Q: What are the target and the starting design?

A: The target is an SHSP (small heat shock protein) domain-containing protein from Alphaproteobacteria, and the binder is a 93-residue minibinder. All structures and binding effects here are inferred by computation, not observed.

Target: MPRNAYDILWAEAVSTLARIDRLHRDFFHPDPAGWEPPVDVLETRDELIIIAALPGVHASEVEIAMHDGSLAIVGVRRLPACLQRARVHRLELPHGRFERRVPIPPGRYELTRRDLEDGLLMLTLRRHV

Starting design: NKKKYKKDKMPFKLKYEKEDEDDEDIEIDIKYKDGSTVYIKIDKHGNPDIEGDIDRVDVDVDPDKNLVEVEVYGKNVEVNIKDKDHVYTFYKL

Q: How does the binder sit?

A: Its last strand pairs with a target strand: binder Thr89, Tyr91 and Leu93 make backbone hydrogen bonds with target Met66, Ile64 and Val62, respectively. Binder Tyr88, Phe90 and Phe12 rest against target His67, Ala65 and Glu63, in that order.

Q: Is the binder mutation Thr89Ser predicted to be enhancing, neutral or detrimental for affinity?

A: Enhancing, so it becomes the working design. Serine keeps threonine's backbone bond and contact with target Met66. Losing a methyl group may let the strand settle differently, as the binder shifts and its Tyr91 reaches target Arg114.

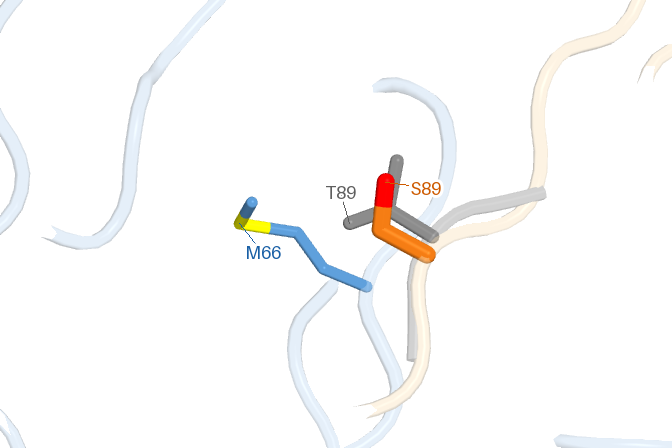
Thr89Ser beside target Met66, with the old side chain gray, the new one orange and target residues blue. Only one of the repeated predictions is pictured each time, with dashes for its possible hydrogen bonds; the description keeps to bonds found in a majority of the models.

Q: Any predicted binding penalty from Glu17Arg, Asp22Val and Phe90Met together?

A: Yes, so they are dropped. Position 17, on the first strand, loses a faint contact with target Arg22, and loop position 22 stays off the target. Met90 still meets target Ala65, perhaps less snugly than a ring, but no single mutation can be blamed.

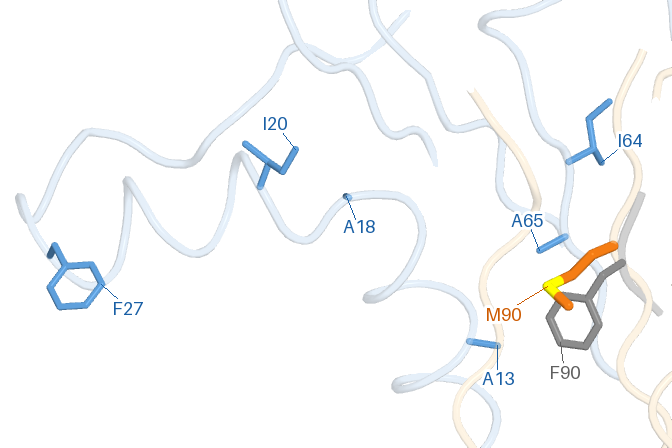
Phe90Met among target residues including Ile64 and Ala65.

Q: Does Ser89Asp retain less modelled affinity than the working design?

A: Yes, far less. Serine pairs with target Met66, whereas this candidate has no reliable placement. Aspartate favors strands poorly and would put a charge beside a hydrophobic residue, which may disrupt the pairing.

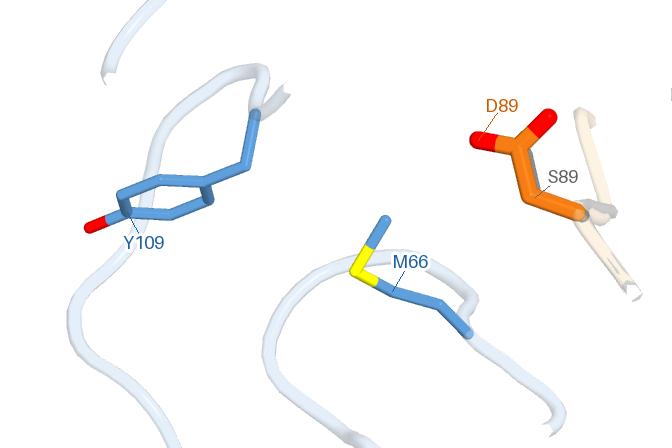
Ser89Asp laid onto the earlier pose, near target Met66 and Tyr109.

Q: How would you classify the predicted effect of Glu78Trp?

A: Strongly detrimental. Glu78, on the binder's seventh strand, only grazes target Arg114, yet tryptophan leaves the binding mode uncertain. Added bulk or the loss of negative charge near the arginine could be responsible.

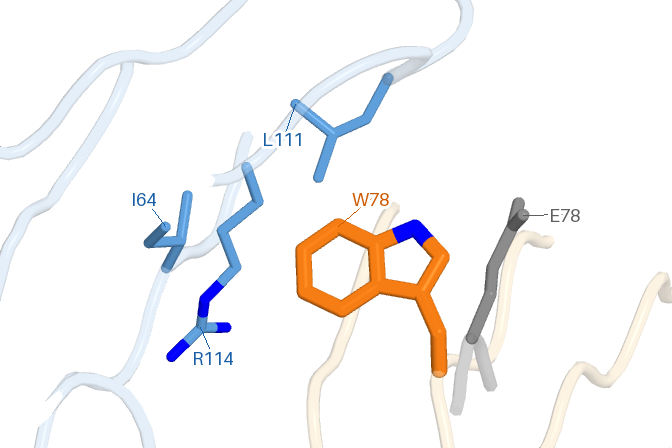
Glu78Trp near target Ile64, Leu111 and Arg114.

Q: Is a binding penalty expected from Tyr91Glu?

A: Yes, a large one, and no dependable complex emerges. Besides its backbone bond, tyrosine lies against target Ile64, Met66, Leu111 and Arg114. Glutamate probably cannot replace a broad ring on this mostly hydrophobic patch.

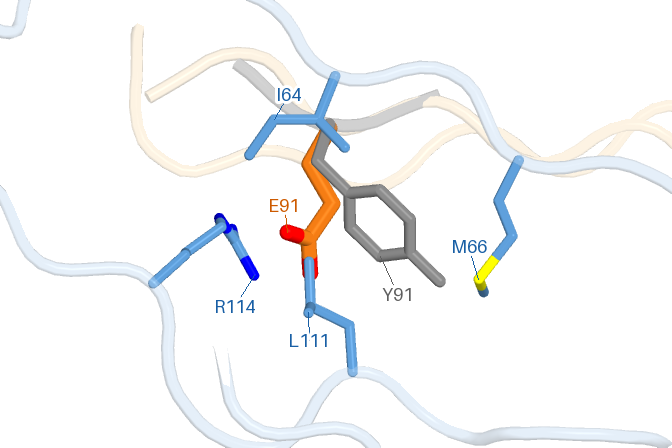
Tyr91Glu laid onto the earlier pose, with target Ile64, Met66, Leu111 and Arg114.

Q: Does the candidate with Lys9Tyr, Met10Pro and Leu14Ile hold less predicted affinity?

A: No, it holds more, and all three are carried forward. None of these loop and first-strand positions steadily touches the target before or after, but the binder moves and its Leu93 gains target Leu121. The benefit may be indirect and belongs to the set.

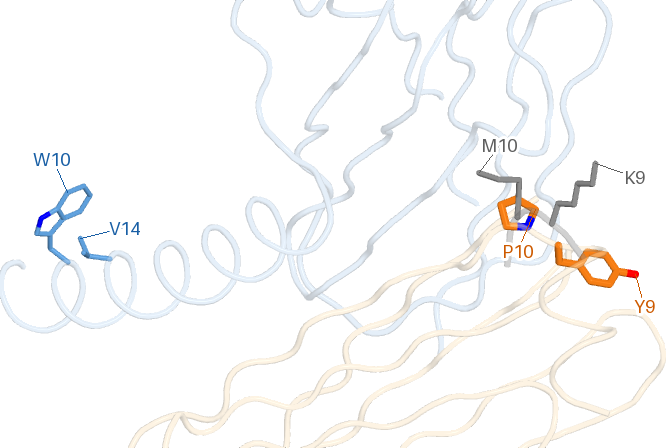
Met10Pro and Lys9Tyr near target Trp10 and Val14.

Q: Is Val77Thr computed to enhance binding, leave it alone or harm it?

A: Enhance it, so it joins the working design. Valine on the seventh strand just brushes target Arg114, while threonine hydrogen-bonds to it through the backbone. Binder Lys92 gains a similar bond, and Leu93 regains its pairing with target Val62. A polar, branched residue may help position the backbone here.

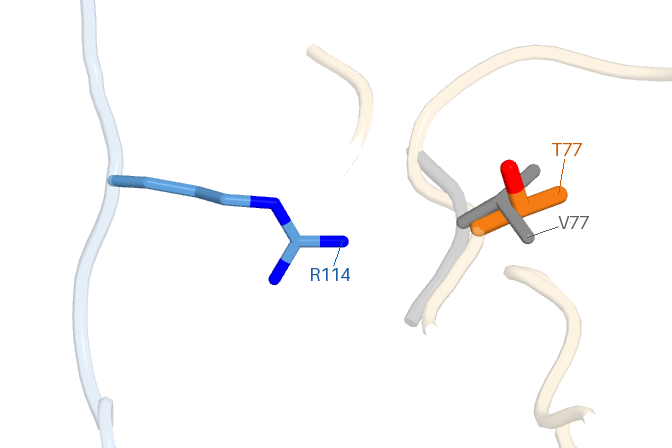
Val77Thr beside target Arg114.

Q: Any modelled penalty from Phe12Leu?

A: None; it's a bonus, and it is kept. Both side chains lie against target Glu63 from the binder's first strand. The binder repositions, so the smaller leucine may allow a better fit, though this contact alone doesn't explain the gain.

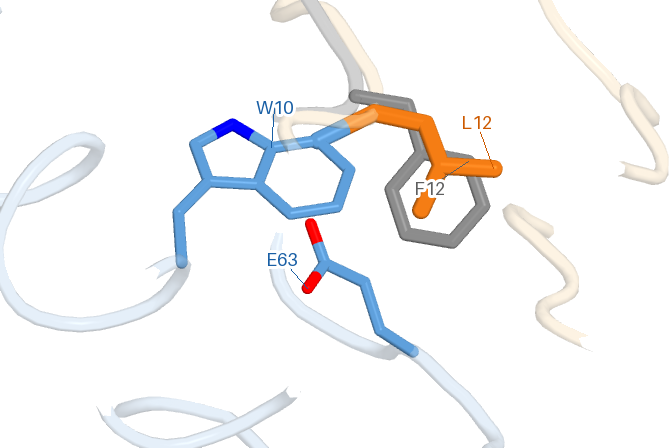
Phe12Leu near target Trp10 and Glu63, with the old binder laid onto the new pose.

Q: Do Lys-free substitutions Tyr9Phe, Ile14Leu and Thr77Val together leave less predicted affinity?

A: Yes, so the working design stands. Position 9, by now against target Ser60, keeps that contact, 14 stays off the target, and Val77 keeps the backbone bond to target Arg114. However, binder Asn76, His86 and Leu93 lose hydrogen bonds to target Arg114, His67 and Val62, respectively. The mutations' shares cannot be separated.

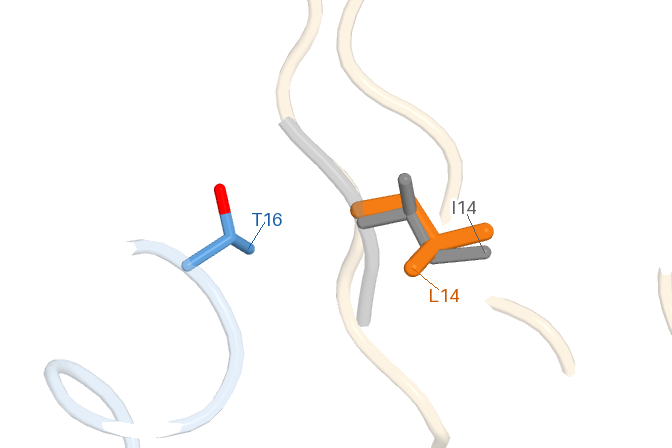
Ile14Leu near target Thr16, with the old binder laid onto the new pose.

Q: Where does Leu12Val fall in the predictions: enhancing, neutral or detrimental?

A: Detrimental. Valine hardly reaches target Glu63, where leucine sits firmly, and binder Leu93 loses its backbone bond to target Val62. With phenylalanine also behind leucine, an intermediate size seems to fit best.

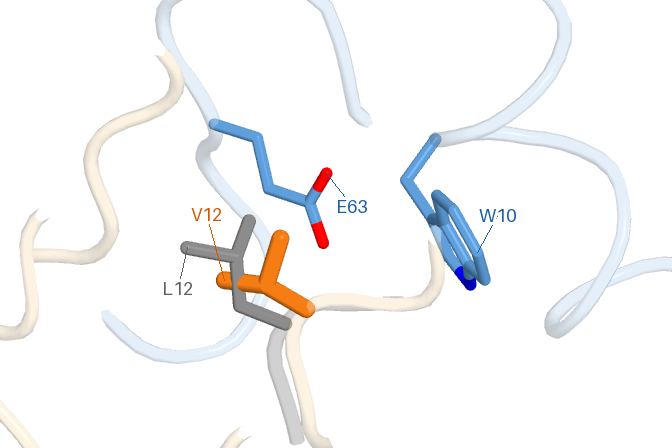
Leu12Val near target Trp10 and Glu63.

Q: Does Lys13Asn carry a predicted penalty?

A: None, and no bonus either, so lysine stays. This first-strand position trades glancing contacts with target Tyr6 and Asp7 for an equally faint one with Glu63.

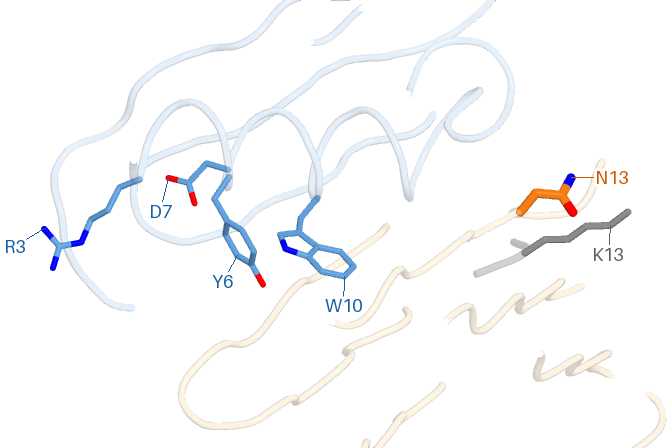
Lys13Asn near target Arg3, Tyr6, Asp7 and Trp10.

Q: Does Lys13Gln retain less computed affinity?

A: No, about the same, and it is not adopted. The binder shifts, and glutamine likewise skims target Glu63 instead of Tyr6 and Asp7. The lysine's charge appears dispensable.

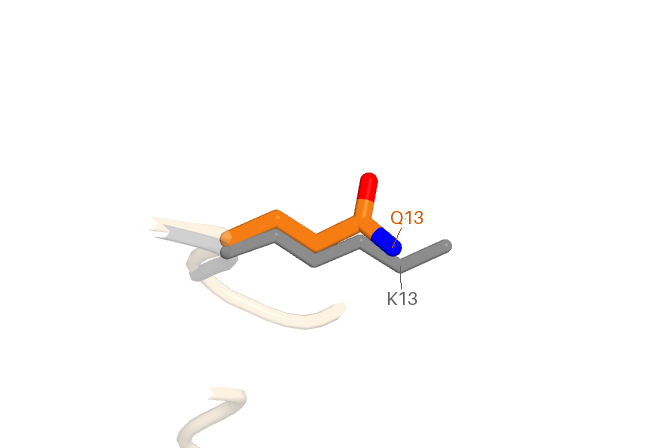
Lys13Gln with the old binder laid onto the new pose and no target residue close enough to draw.

Q: How is Ser89Gln classed for predicted affinity?

A: About neutral, so serine remains. Glutamine keeps the backbone bond to target Met66, leans against that residue and hydrogen-bonds to the backbone of target Tyr109. A longer uncharged side chain fits, but its extra contacts bring no clear gain.

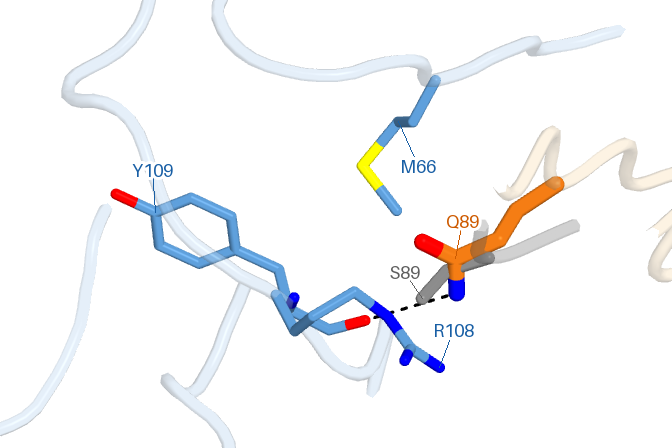
Ser89Gln with target Met66, Arg108 and Tyr109.

Q: Any expected penalty from combining Ile14Leu, Glu71Thr and Ser89His?

A: Yes, a large one. Positions 14 and 71 remain off the target, and His89 still pairs with target Met66. Although binder Phe90 gains target Ala13, the shifted binder's Tyr9 and Pro10 leave target Ser60, and its Leu12 leaves Glu63. Those losses may explain the drop, but not which mutation causes it.

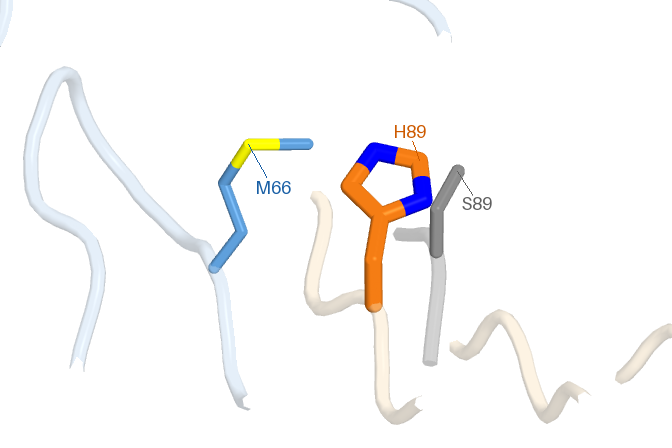
Ser89His beside target Met66.

Q: Is Lys13Tyr predicted to hold less affinity than the working design?

A: No, roughly the same, and lysine again stays. As the binder moves, tyrosine settles against target Asp21 in place of lysine's light contacts with Tyr6 and Asp7. Position 13 seems to contribute little.

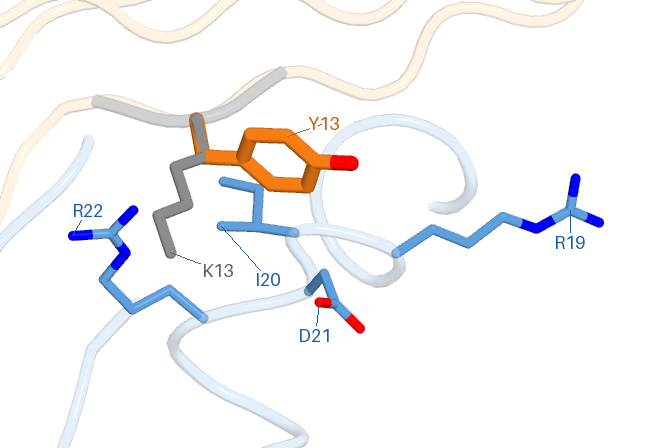
Lys13Tyr near target Arg19, Ile20, Asp21 and Arg22, with the old binder laid onto the new pose.

Q: What is the modelled effect of Leu12Thr, Ile14Arg and Phe90Trp together?

A: Strongly detrimental. Arg14 gains a salt bridge to target Glu63, and Trp90 adds target Leu9 to its Ala65 contact. But Thr12 scarcely meets Glu63, binder Lys92 loses its own salt bridge there, and binder His86 and Leu93 lose hydrogen bonds. The new contacts appear not to repay the combined losses.

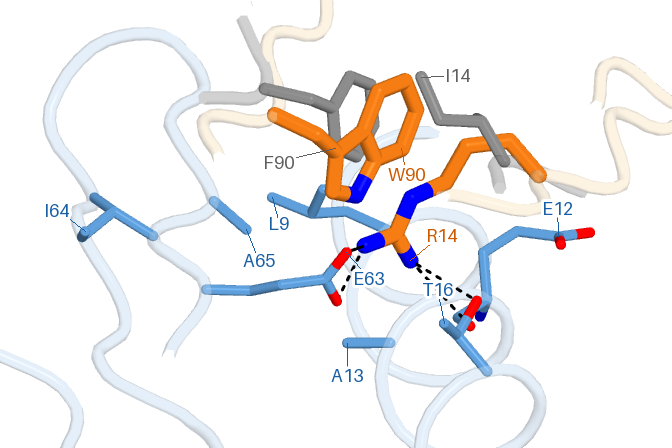
Phe90Trp and Ile14Arg among target residues including Leu9, Glu63 and Ala65.

Q: Is there a predicted cost to Leu12Val, Asn76Arg and Tyr88Leu together?

A: Yes, a heavy one. Val12 leaves target Glu63, and Arg76 loses asparagine's backbone bond to target Arg114, possibly through charge repulsion. Leu88 keeps target His67 and adds Trp10, but the binder's loop comes away from target Ser60. Leu12Val hurts alone; the others' roles are unresolved.

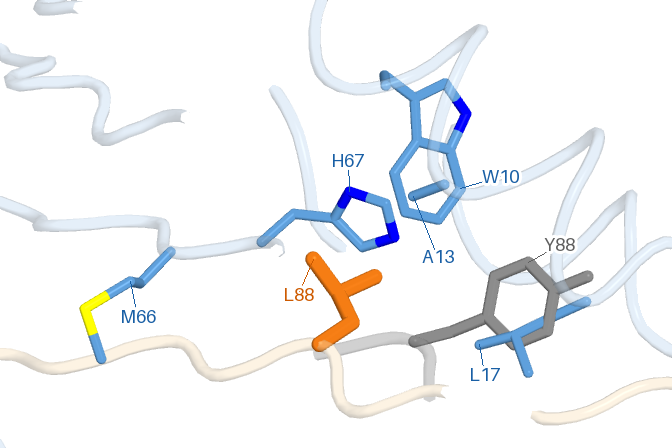
Tyr88Leu near target Trp10, Met66 and His67, with the old binder laid onto the new pose.

Q: Does Tyr88Trp retain less predicted affinity?

A: No, about the same, so tyrosine is kept. Either ring rests against target His67, suggesting room for a larger aromatic but no reward for it.

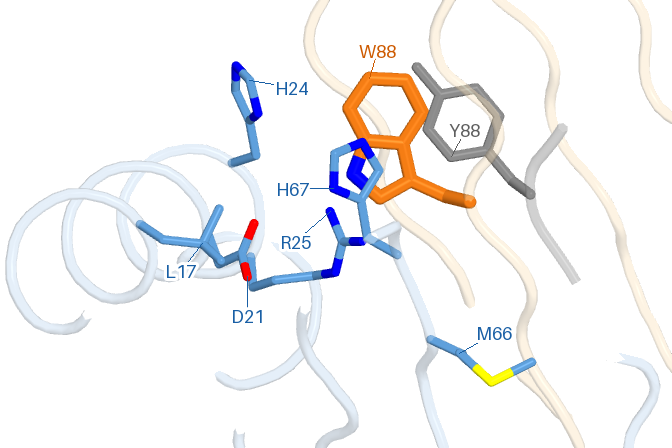
Tyr88Trp among target residues including His24, Met66 and His67.

Q: Is Thr77Gly predicted to be enhancing, neutral or detrimental?

A: Detrimental, and it is dropped. The backbone bond to target Arg114 survives, so that bond alone cannot account for threonine's advantage. Glycine may loosen the strand, while threonine combines valine's strand-favoring shape with a hydroxyl.

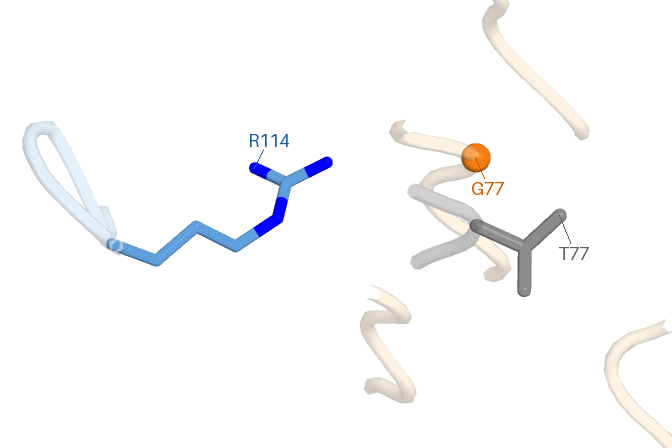
Thr77Gly beside target Arg114.

Q: Which design is best overall?

A: The one carrying Lys9Tyr, Met10Pro, Phe12Leu, Leu14Ile, Val77Thr and Thr89Ser. It is predicted to bind far better than the start, with a confidently modelled interface.

Final design: NKKKYKKDYPPLKIKYEKEDEDDEDIEIDIKYKDGSTVYIKIDKHGNPDIEGDIDRVDVDVDPDKNLVEVEVYGKNTEVNIKDKDHVYSFYKL

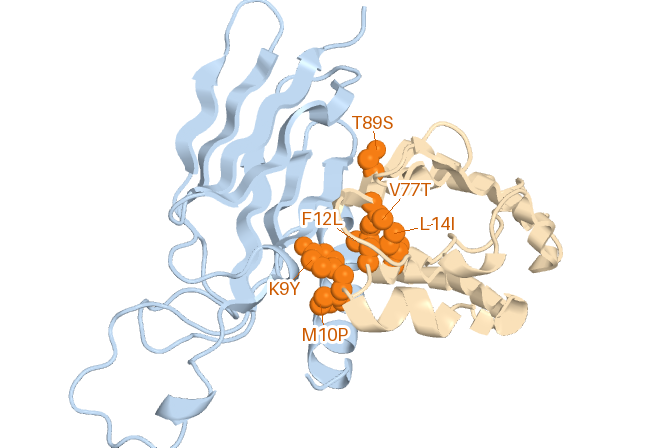
The final complex, with the target pale blue, the binder pale orange and side chains that differ from the start as orange spheres.

Q: What does this target want from a binder?

A: The predictions favor a strand whose positions 89, 91 and 93 pair with target Met66, Ile64 and Val62. That strand does well with uncharged serine or glutamine at 89, an aromatic at 91 over the hydrophobic patch, and leucine at 93 against target Ala59, Val62 and Leu121. Alongside, binder His86 and an aromatic at 88 meet target His67, Phe90 covers Ala65, and Lys92 bridges to Glu63.

Around the strand, they favor binder Leu12 against target Glu63, Tyr9 and Pro10 by Ser60, and Asn76 and Thr77 offering their backbones to Arg114. Position 13 is tolerant. They disfavor acidic residues at 89 or 91, tryptophan at 78, valine at 12, glycine at 77, and combinations that gain new contacts at the expense of these established ones.